Engineer: A phenylalanine on one strand of the target, a BrnT family toxin, meets two loops of our nanobody at once.

Target: MCVGQVVFEWNNEKNAKNKKKHGVDFEEAITIFFNMPLRVVFDPDHSEKEDRYIAIGISIKSRTLVVVHCESEDGKLVRIISARKATKNEAKILLGE

Starting nanobody: QVQLQESGGGLVAAGGSLRLSCAASGNNFRKYLMGWYRQAPGKERELVASIAGAVTINYADSVKGRFTISRDNAKNTVYLAMASLKPEDTAVYYCAAADLSRRLILISSAKPYDYWGQGTQVTVSS

Modelled complex:
């Protein structure tokens, strides 16, 4: 799936497992990147070969999601690793300052 | 630590275009939320656009559709492409960076930026 010069991708087996385990498919997960508010953190522990980020935002289904994603070195490919509903406390963090 | 240097400012006629660059020095450029601010004479500094990674992008309403933020990780550089420029876009433009490795950062927030460039003047004539 392309957004301007950026392609979202994922492993189809991982998407299916993520939906079964967490009730969130990756098609929904990527929608958080087009809504506000959106929070992000860089994960230095998992970013040696690819840049790993954790984002919290609101999906097109009006759910607050936590989405783990990696980027290729050139920033043209974004791979979704996992997605889940945010906890109550994480949703409060999204909305706070 | 990151050091930031803006370039590309100048005088441009209304309706024109300009591309600002912000060169970052230091390690691990990818861990930063990068932002462009502007400050017009007599006004408070305002966040214009911000970018983290490839897909986490925010614009102020006043520039949506006219300005585009982007980054080139190989060159450690963030860009602000400004089109359809208006006299009210006249300001000193600053590049800023916030460390994403320590906490969740709201990408639309003006509060998290700790590192700043010296600014580049953009002047849009009528």
């Amino acid at each position: 799936m392309c957004v301007g010069q950026v392609v979202f991708e994922w492993n189809n087996e991982k998407n299916a497992k993520n939906k079964k385990k967490h009730g969130v498919d990756f098609e929904e997960a990527i929608t958080i990147f087009f809504n506000m508010p959106l929070r992000v953190v860089f994960d230095p522990d998992h970013s040696e070969k690819e840049d790993r980020y954790i984002a919290i935002g609101i999906s097109i289904k009006s759910r607050t999601l936590v989405v783990v994603h990696c980027e290729s070195e050139d920033g043209k490919l974004v791979r979704i690793i996992s997605a889940r509903k945010a906890t109550k406390n994480e949703a409060k963090i999204l909305l706070g300052e | 630590q990151v050091q930031l240097q803006e370039s590309g400012g100048g005088l441009v006629a209304a309706g024109g275009s300009l591309r600002l660059s912000c060169a970052a020095s230091g390690n691990n450029f990818r861990k930063y939320l990068m932002g462009w601010y502007r400050q017009a004479p007599g006004k408070e500094r305002e966040l214009v656009a911000s970018i983290a990674g490839a897909v986490t992008i925010n614009y102020a309403d006043s520039v949506k559709g006219r300005f585009t933020i982007s980054r080139d990780n190989a060159k450690n550089t963030v860009y602000l492409a400004m089109a359809s420029l208006k006299p009210e876009d006249t300001a000193v433009y600053y590049c800023a960076a916030a460390d994403l490795s320590r906490r969740l950062i709201l990408i639309s927030s003006a509060k998290p930026y700790d590192y700043w460039g010296q600014g580049t003047q953009v002047t849009v004539s009528s």

What surrounds it?

Analyst: Every structure and outcome here is a model's prediction rather than an experimental finding. Numbering runs sequentially along each chain, without an antibody scheme. That residue is the target's Phe42. The binder's CDR3 pairs backbone to backbone with it and with target Val40 and Leu38. CDR2 reaches a hydrophobic patch of target Val6, Phe8, Phe33 and Val78, beside Glu71. In CDR1, Arg30 forms a salt bridge with target Asp51.

Engineer: Take the binder's Gly53 to Ala and Ala54 to Leu in CDR2, with Leu104 to Arg in CDR3. Is that variant a stronger or weaker candidate?

Analyst: Far weaker, the prediction suggests, with no reliable placement on the target. Originally, Gly53 grazes target Tyr53 and Glu71, Ala54 rests against Val6 and Gly75, and Leu104 covers Arg39, Val40, Val41 and Ile56. Crowding CDR2 or putting charge on that largely nonpolar surface could be responsible. The starting design remains the baseline.

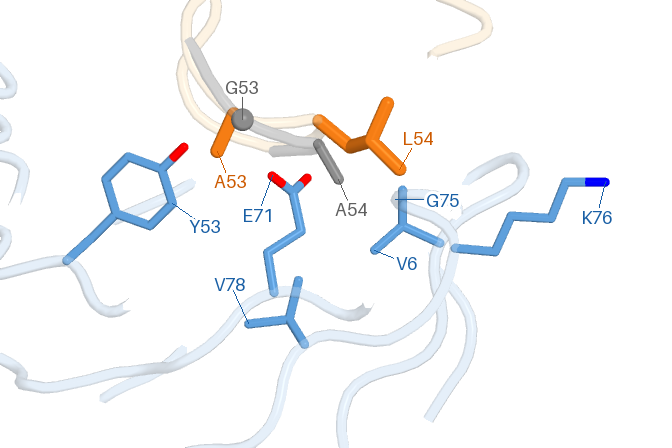
Ala54 to Leu and Gly53 to Ala near target Val6, Tyr53 and Glu71, with old side chains gray, new ones orange and target residues blue. Here and below, any dashes link polar atoms that lie close in one sampled model; only those that persist from model to model count as bonds in the text.

Engineer: How do Ala54 to Tyr and Val55 to Ile, both in CDR2, look?

Analyst: Promising: predicted binding improves. Tyr54 keeps its backbone hydrogen bond to target Glu71, lies against Glu71, Asp74 and Gly75, and hydrogen-bonds to Glu73's backbone. Ile55 holds valine's hydrophobic patch and adds a backbone bond to Glu71. Fuller coverage of this loop may explain the gain, though credit is shared. Both enter the baseline.

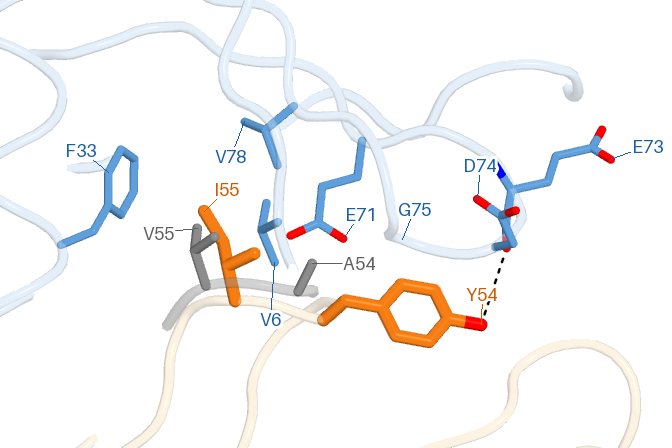
Val55 to Ile and Ala54 to Tyr beside target Phe33, Glu71, Asp74 and Val78.

Engineer: Verdict on Arg102 to Pro in CDR3?

Analyst: Neutral, as modelled. Arginine has no lasting contact, and proline only brushes target Val41, while the binder's Tyr54 picks up Glu73. This side chain seems to contribute little, so the baseline stands.

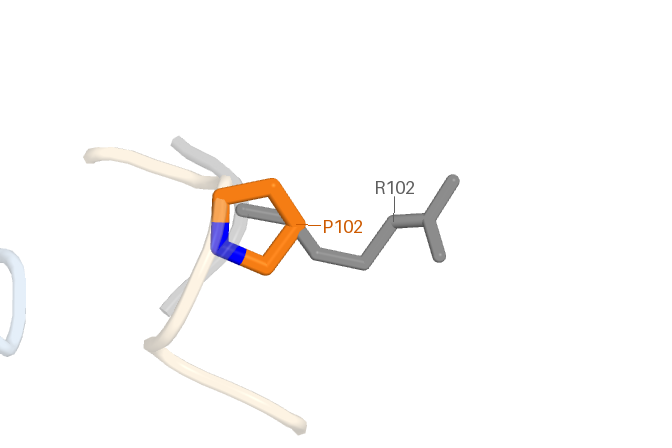
Arg102 to Pro, with no target residue near enough to draw.

Engineer: Do Arg30 to Lys, Asn58 to Pro and Ser109 to Arg, spread across the three loops, reduce affinity?

Analyst: Yes, the predicted drop is large, and the variant finds no convincing pose. In the baseline, Arg30 pairs with target Asp51, Asn58 touches Met36, and Ser109 hydrogen-bonds to Glu97. Proline might distort the backbone at CDR2's end, but the replacements can't be separated here. None is kept.

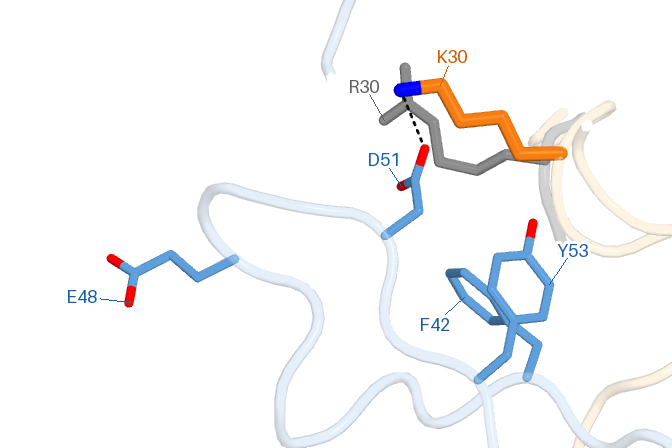
Arg30 to Lys near target Phe42, Asp51 and Tyr53.

Engineer: Is Arg30 to Lys with CDR3's Leu106 to Gln an upgrade?

Analyst: No, it's a sideways move in predicted binding, and the baseline stays. Lysine preserves the salt bridge to target Asp51, the packing on Phe42 and the backbone bond to Tyr53, so either positive side chain seems to serve. Gln106 retains target Arg39 but lets go of Pro37.

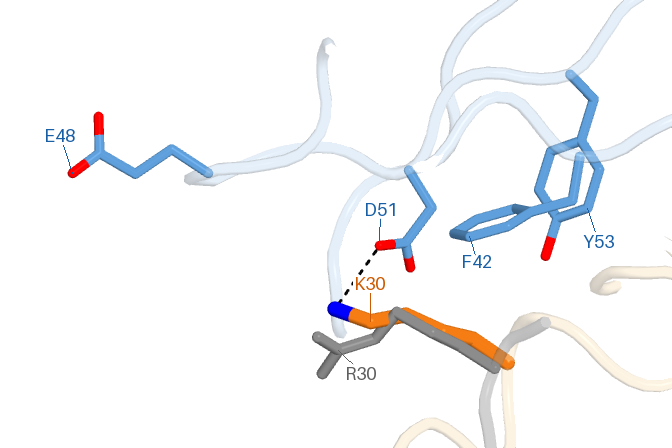
Arg30 to Lys alongside target Phe42, Glu48 and Asp51.

Engineer: Would Gly53 to Pro, with Arg103 to Ile and Leu104 to Phe in CDR3, be worth keeping?

Analyst: No, expected binding declines sharply, leaving no trustworthy pose. The baseline's Arg103 only skims target Val40 and Val41, whereas Leu104 fits against them, Arg39 and Ile56. Phenylalanine may be too bulky there, or proline may forbid a conformation that Gly53 allows.

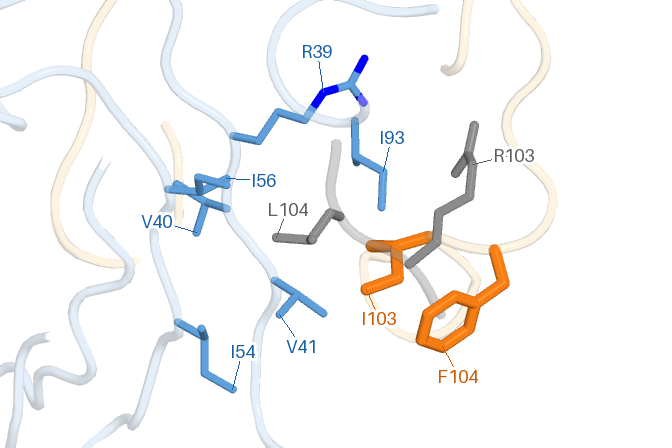
Leu104 to Phe and Arg103 to Ile, overlaid on the earlier design's pose, near target Arg39, Val41 and Ile56.

Engineer: Stronger or weaker with Lys31 to Arg in CDR1, plus Ile105 to Ser and Ile107 to Arg in CDR3?

Analyst: Much weaker, it seems, with no dependable modelled complex, so we drop them. Lys31 ordinarily touches target Phe42, while the isoleucines make backbone bonds to Val40 and Leu38. Isoleucine favors extended strands, and Ile107 also covers target Met36 and Leu38, so polar replacements might undermine both pairing and packing.

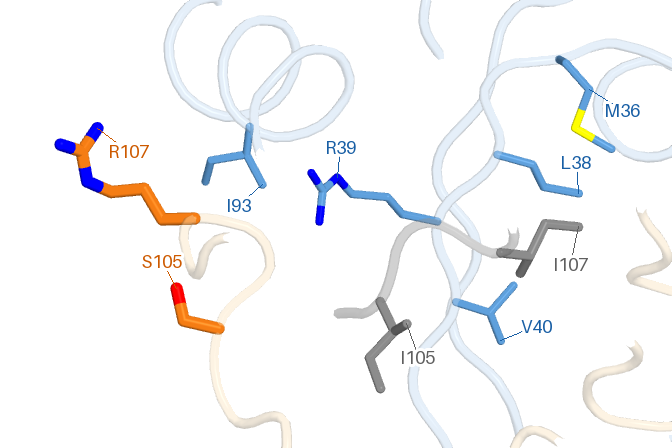
Ile107 to Arg and Ile105 to Ser, superimposed on the earlier design's pose, beside target Met36, Leu38 and Val40.

Engineer: How does Ser101 to Gln in CDR3 look?

Analyst: Unremarkable, with predicted binding essentially unchanged. Serine lightly touches target Val41, Phe42 and Pro44, and the longer glutamine settles against Pro44. That contact apparently adds little, and serine stays.

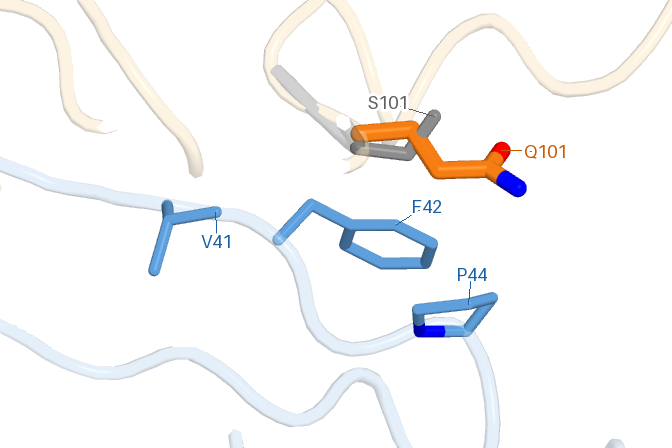
Ser101 to Gln near target Val41, Phe42 and Pro44.

Engineer: Verdict on Ile105 to Lys with Leu106 to Gln?

Analyst: Strongly detrimental in the prediction, so neither stays. Lys105 keeps the backbone bond to target Val40, and Gln106 loses Pro37 but gains a hydrogen bond to Arg39. Those contacts hardly explain the loss. Since Gln106 is tolerated alongside Lys30, suspicion falls on Lys105: perhaps isoleucine supports the loop's shape.

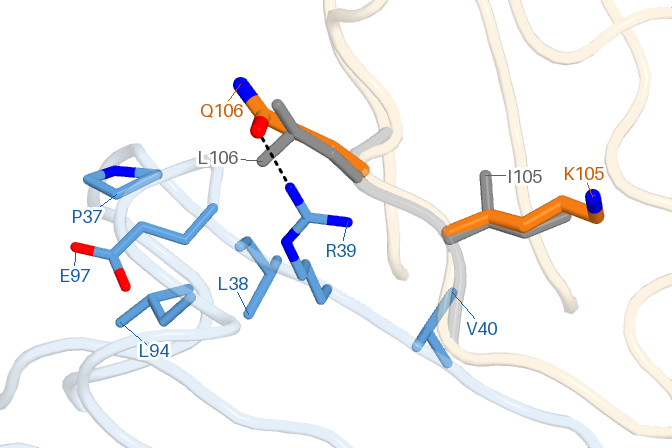
Leu106 to Gln and Ile105 to Lys along target Pro37, Arg39 and Val40.

Engineer: Does Asn58 to Tyr, at the end of CDR2, reduce affinity?

Analyst: No, it raises predicted affinity. Both residues contact target Met36, but an aromatic ring offers methionine's sulfur and methyl group a broad surface, plausibly a better partner than a small amide. Tyr58 joins the baseline.

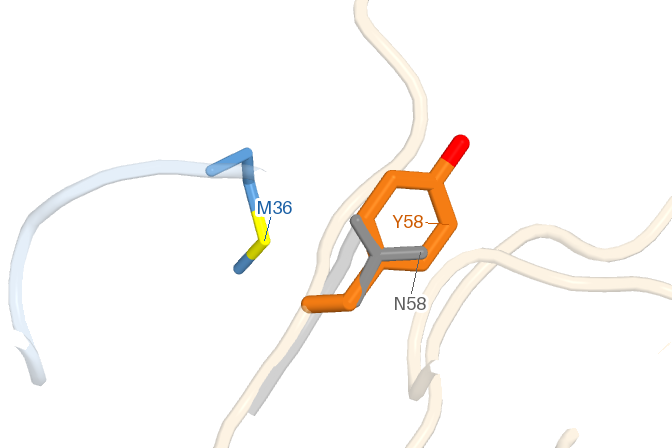
Asn58 to Tyr beside target Met36.

Engineer: Is Tyr58 to Ile an upgrade over that?

Analyst: No, it's a large predicted downgrade. Isoleucine still reaches target Met36, so hydrophobic contact alone appears insufficient. Its branched shape may fit less well than a flat ring. Tyrosine stays.

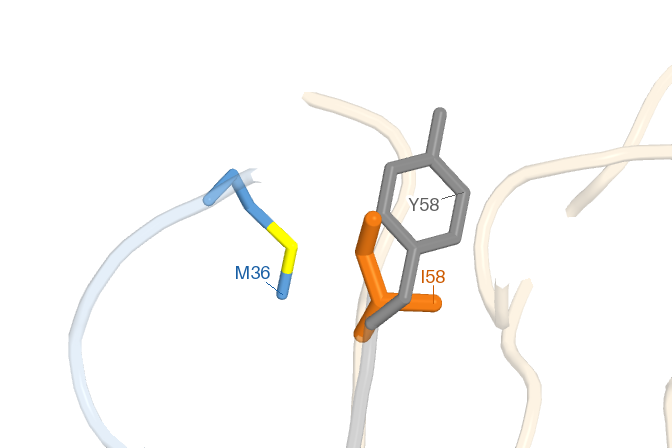
Tyr58 to Ile next to target Met36.

Engineer: Would Ser101 to Ala, Arg103 to Lys and Leu106 to Phe, all in CDR3, be worth adopting?

Analyst: No, computed binding falls steeply. Yet position 101 still meets target Pro44, 103 still skims Val40 and Val41, and 106 still covers Pro37 and Arg39. The contacts offer no explanation and single out no replacement.

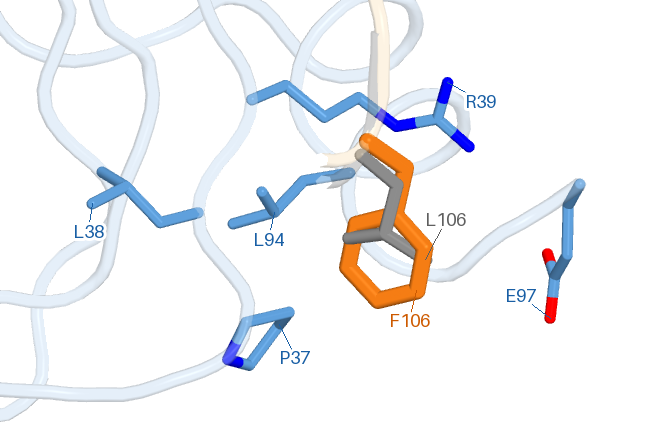
Leu106 to Phe near target Pro37, Leu38 and Arg39.

Engineer: Stronger or weaker with Ile55 to Thr and Thr56 to Ala in CDR2, plus Lys111 to Ser in CDR3?

Analyst: Stronger, by prediction, and all three enter the baseline. Thr55 gives up target Val6 but keeps Phe8, Phe33 and Val78, adding a side-chain hydrogen bond to Glu71. Ala56 eases off target Leu38 and Val40, while binder Ala52 and Ile107 gain Val40 and Leu100 gains packing on Phe42. Ser111 loses a faint contact with target Glu97, and Tyr54 loses its bond to Glu73. Threonine may suit this boundary between oily and charged residues, and alanine may allow closer seating, but neither is tested alone.

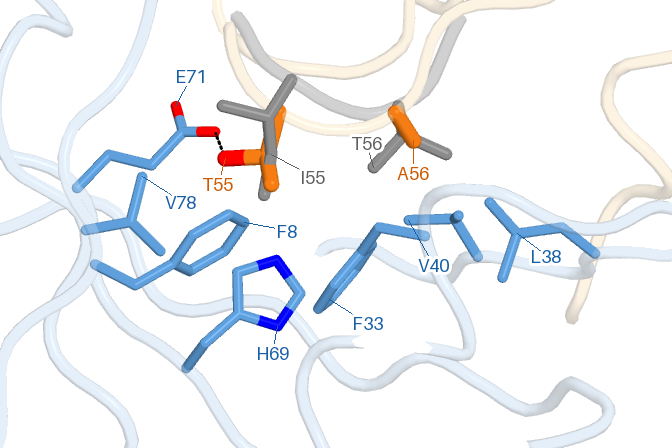
Ile55 to Thr and Thr56 to Ala among target Phe8, Phe33, Val40 and Glu71.

Engineer: How does Gly53 to Arg look?

Analyst: Poor; modelled binding deteriorates badly. Where glycine makes only glancing contact, arginine presses against target Tyr53, His69 and Glu71, hydrogen-bonding to His69 and forming a salt bridge with Glu71. Meanwhile, the binder's Arg30 loses Phe42. Alanine and proline here also appear in much weaker variants, so I infer a need for glycine's smallness or flexibility. We retain it.

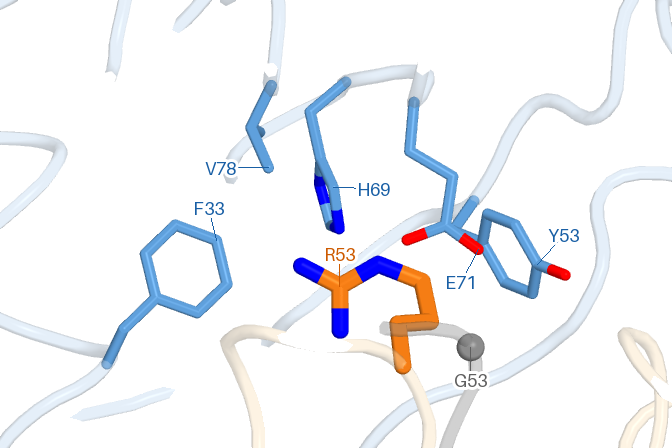
Gly53 to Arg beside target Tyr53, His69 and Glu71.

Engineer: Verdict on Ile107 to Leu in CDR3?

Analyst: Neutral for predicted binding. Leucine loses target Met36 but maintains the backbone bond to Leu38 and packing against Leu38 and Val40. Either aliphatic shape seems adequate, and the baseline keeps isoleucine.

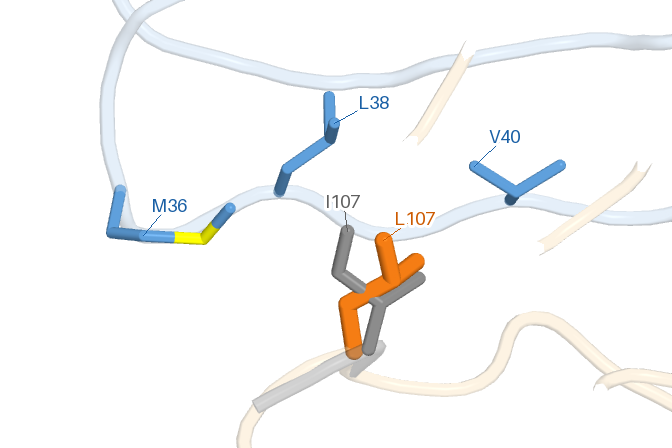
Ile107 to Leu near target Met36, Leu38 and Val40.

Engineer: Does Tyr58 to Thr reduce affinity?

Analyst: Yes, it lowers expected affinity, so tyrosine remains. Threonine still touches target Met36, as asparagine and isoleucine do. All three fare worse than tyrosine, which supports the idea that the ring matters.

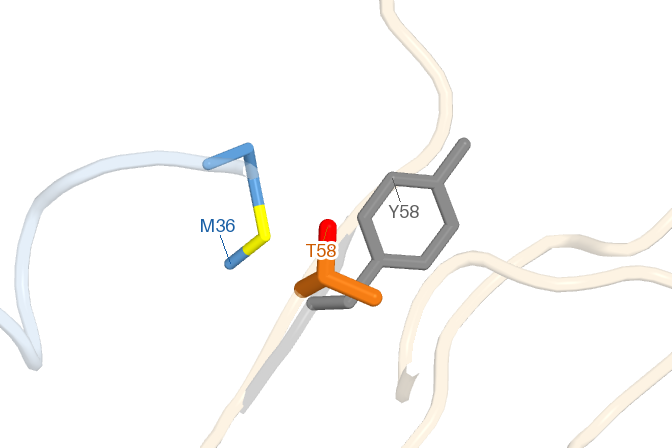
Tyr58 to Thr against target Met36.

Engineer: Is Ser108 to Ile in CDR3 an upgrade?

Analyst: No, the predicted downgrade is large. Isoleucine turns serine's slight touch on target Met36 into real packing, but the neighboring Ile107 loses Val40. The extra bulk may shift CDR3 along the target's strand. Serine stays.

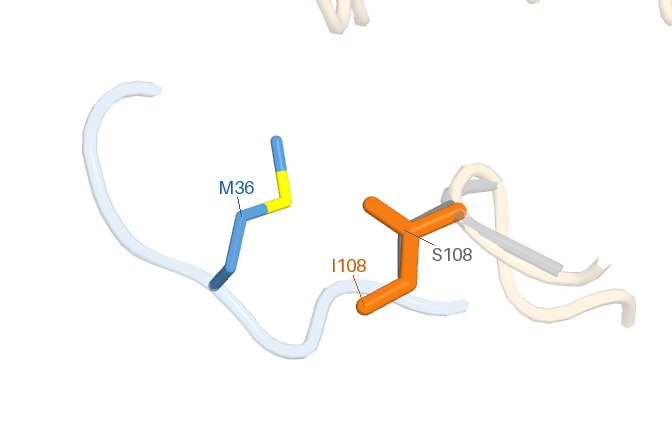
Ser108 to Ile near target Met36.

Engineer: Which design comes out best overall?

Analyst: The one carrying Ala54 to Tyr, Val55 to Thr, Thr56 to Ala, Asn58 to Tyr and Lys111 to Ser. It is predicted to bind far better than the start, with a confidently modelled interface.

Its sequence: QVQLQESGGGLVAAGGSLRLSCAASGNNFRKYLMGWYRQAPGKERELVASIAGYTAIYYADSVKGRFTISRDNAKNTVYLAMASLKPEDTAVYYCAAADLSRRLILISSASPYDYWGQGTQVTVSS

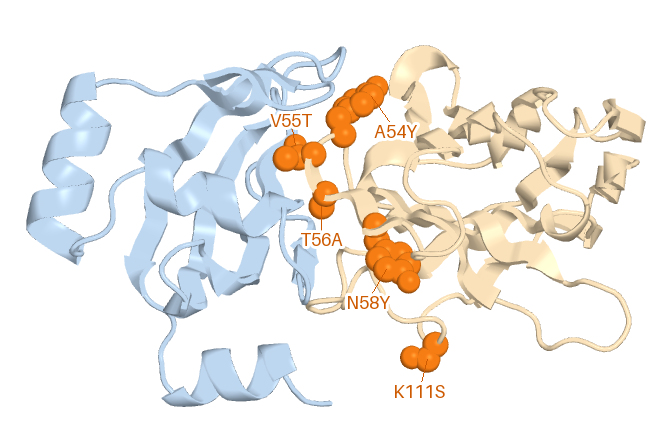
The final complex, target pale blue and binder pale orange, with side chains that differ from the start as orange spheres.

Engineer: So what does this target want from a binder?

Analyst: The predictions favor a CDR3 that pairs with the backbone of target Leu38, Val40 and Phe42, using aliphatic residues at binder positions 100, 104, 105 and 107. In CDR2, they favor glycine at 53, tyrosine at 54 against the loop following target Glu71, and tyrosine at 58 against Met36. Threonine at 55, linking the hydrophobic patch to Glu71, does well together with alanine at 56 and serine at 111. A positive side chain at 30 complements target Asp51, while 101 and 102 show some freedom.

They disfavor bulk at binder positions 53 and 108, and isoleucine or threonine at 58. Charge at 104, 105 or 107 also looks risky, though that evidence comes from combined replacements. Even a new salt bridge or hydrophobic contact can come with weaker predicted binding when neighboring packing is lost.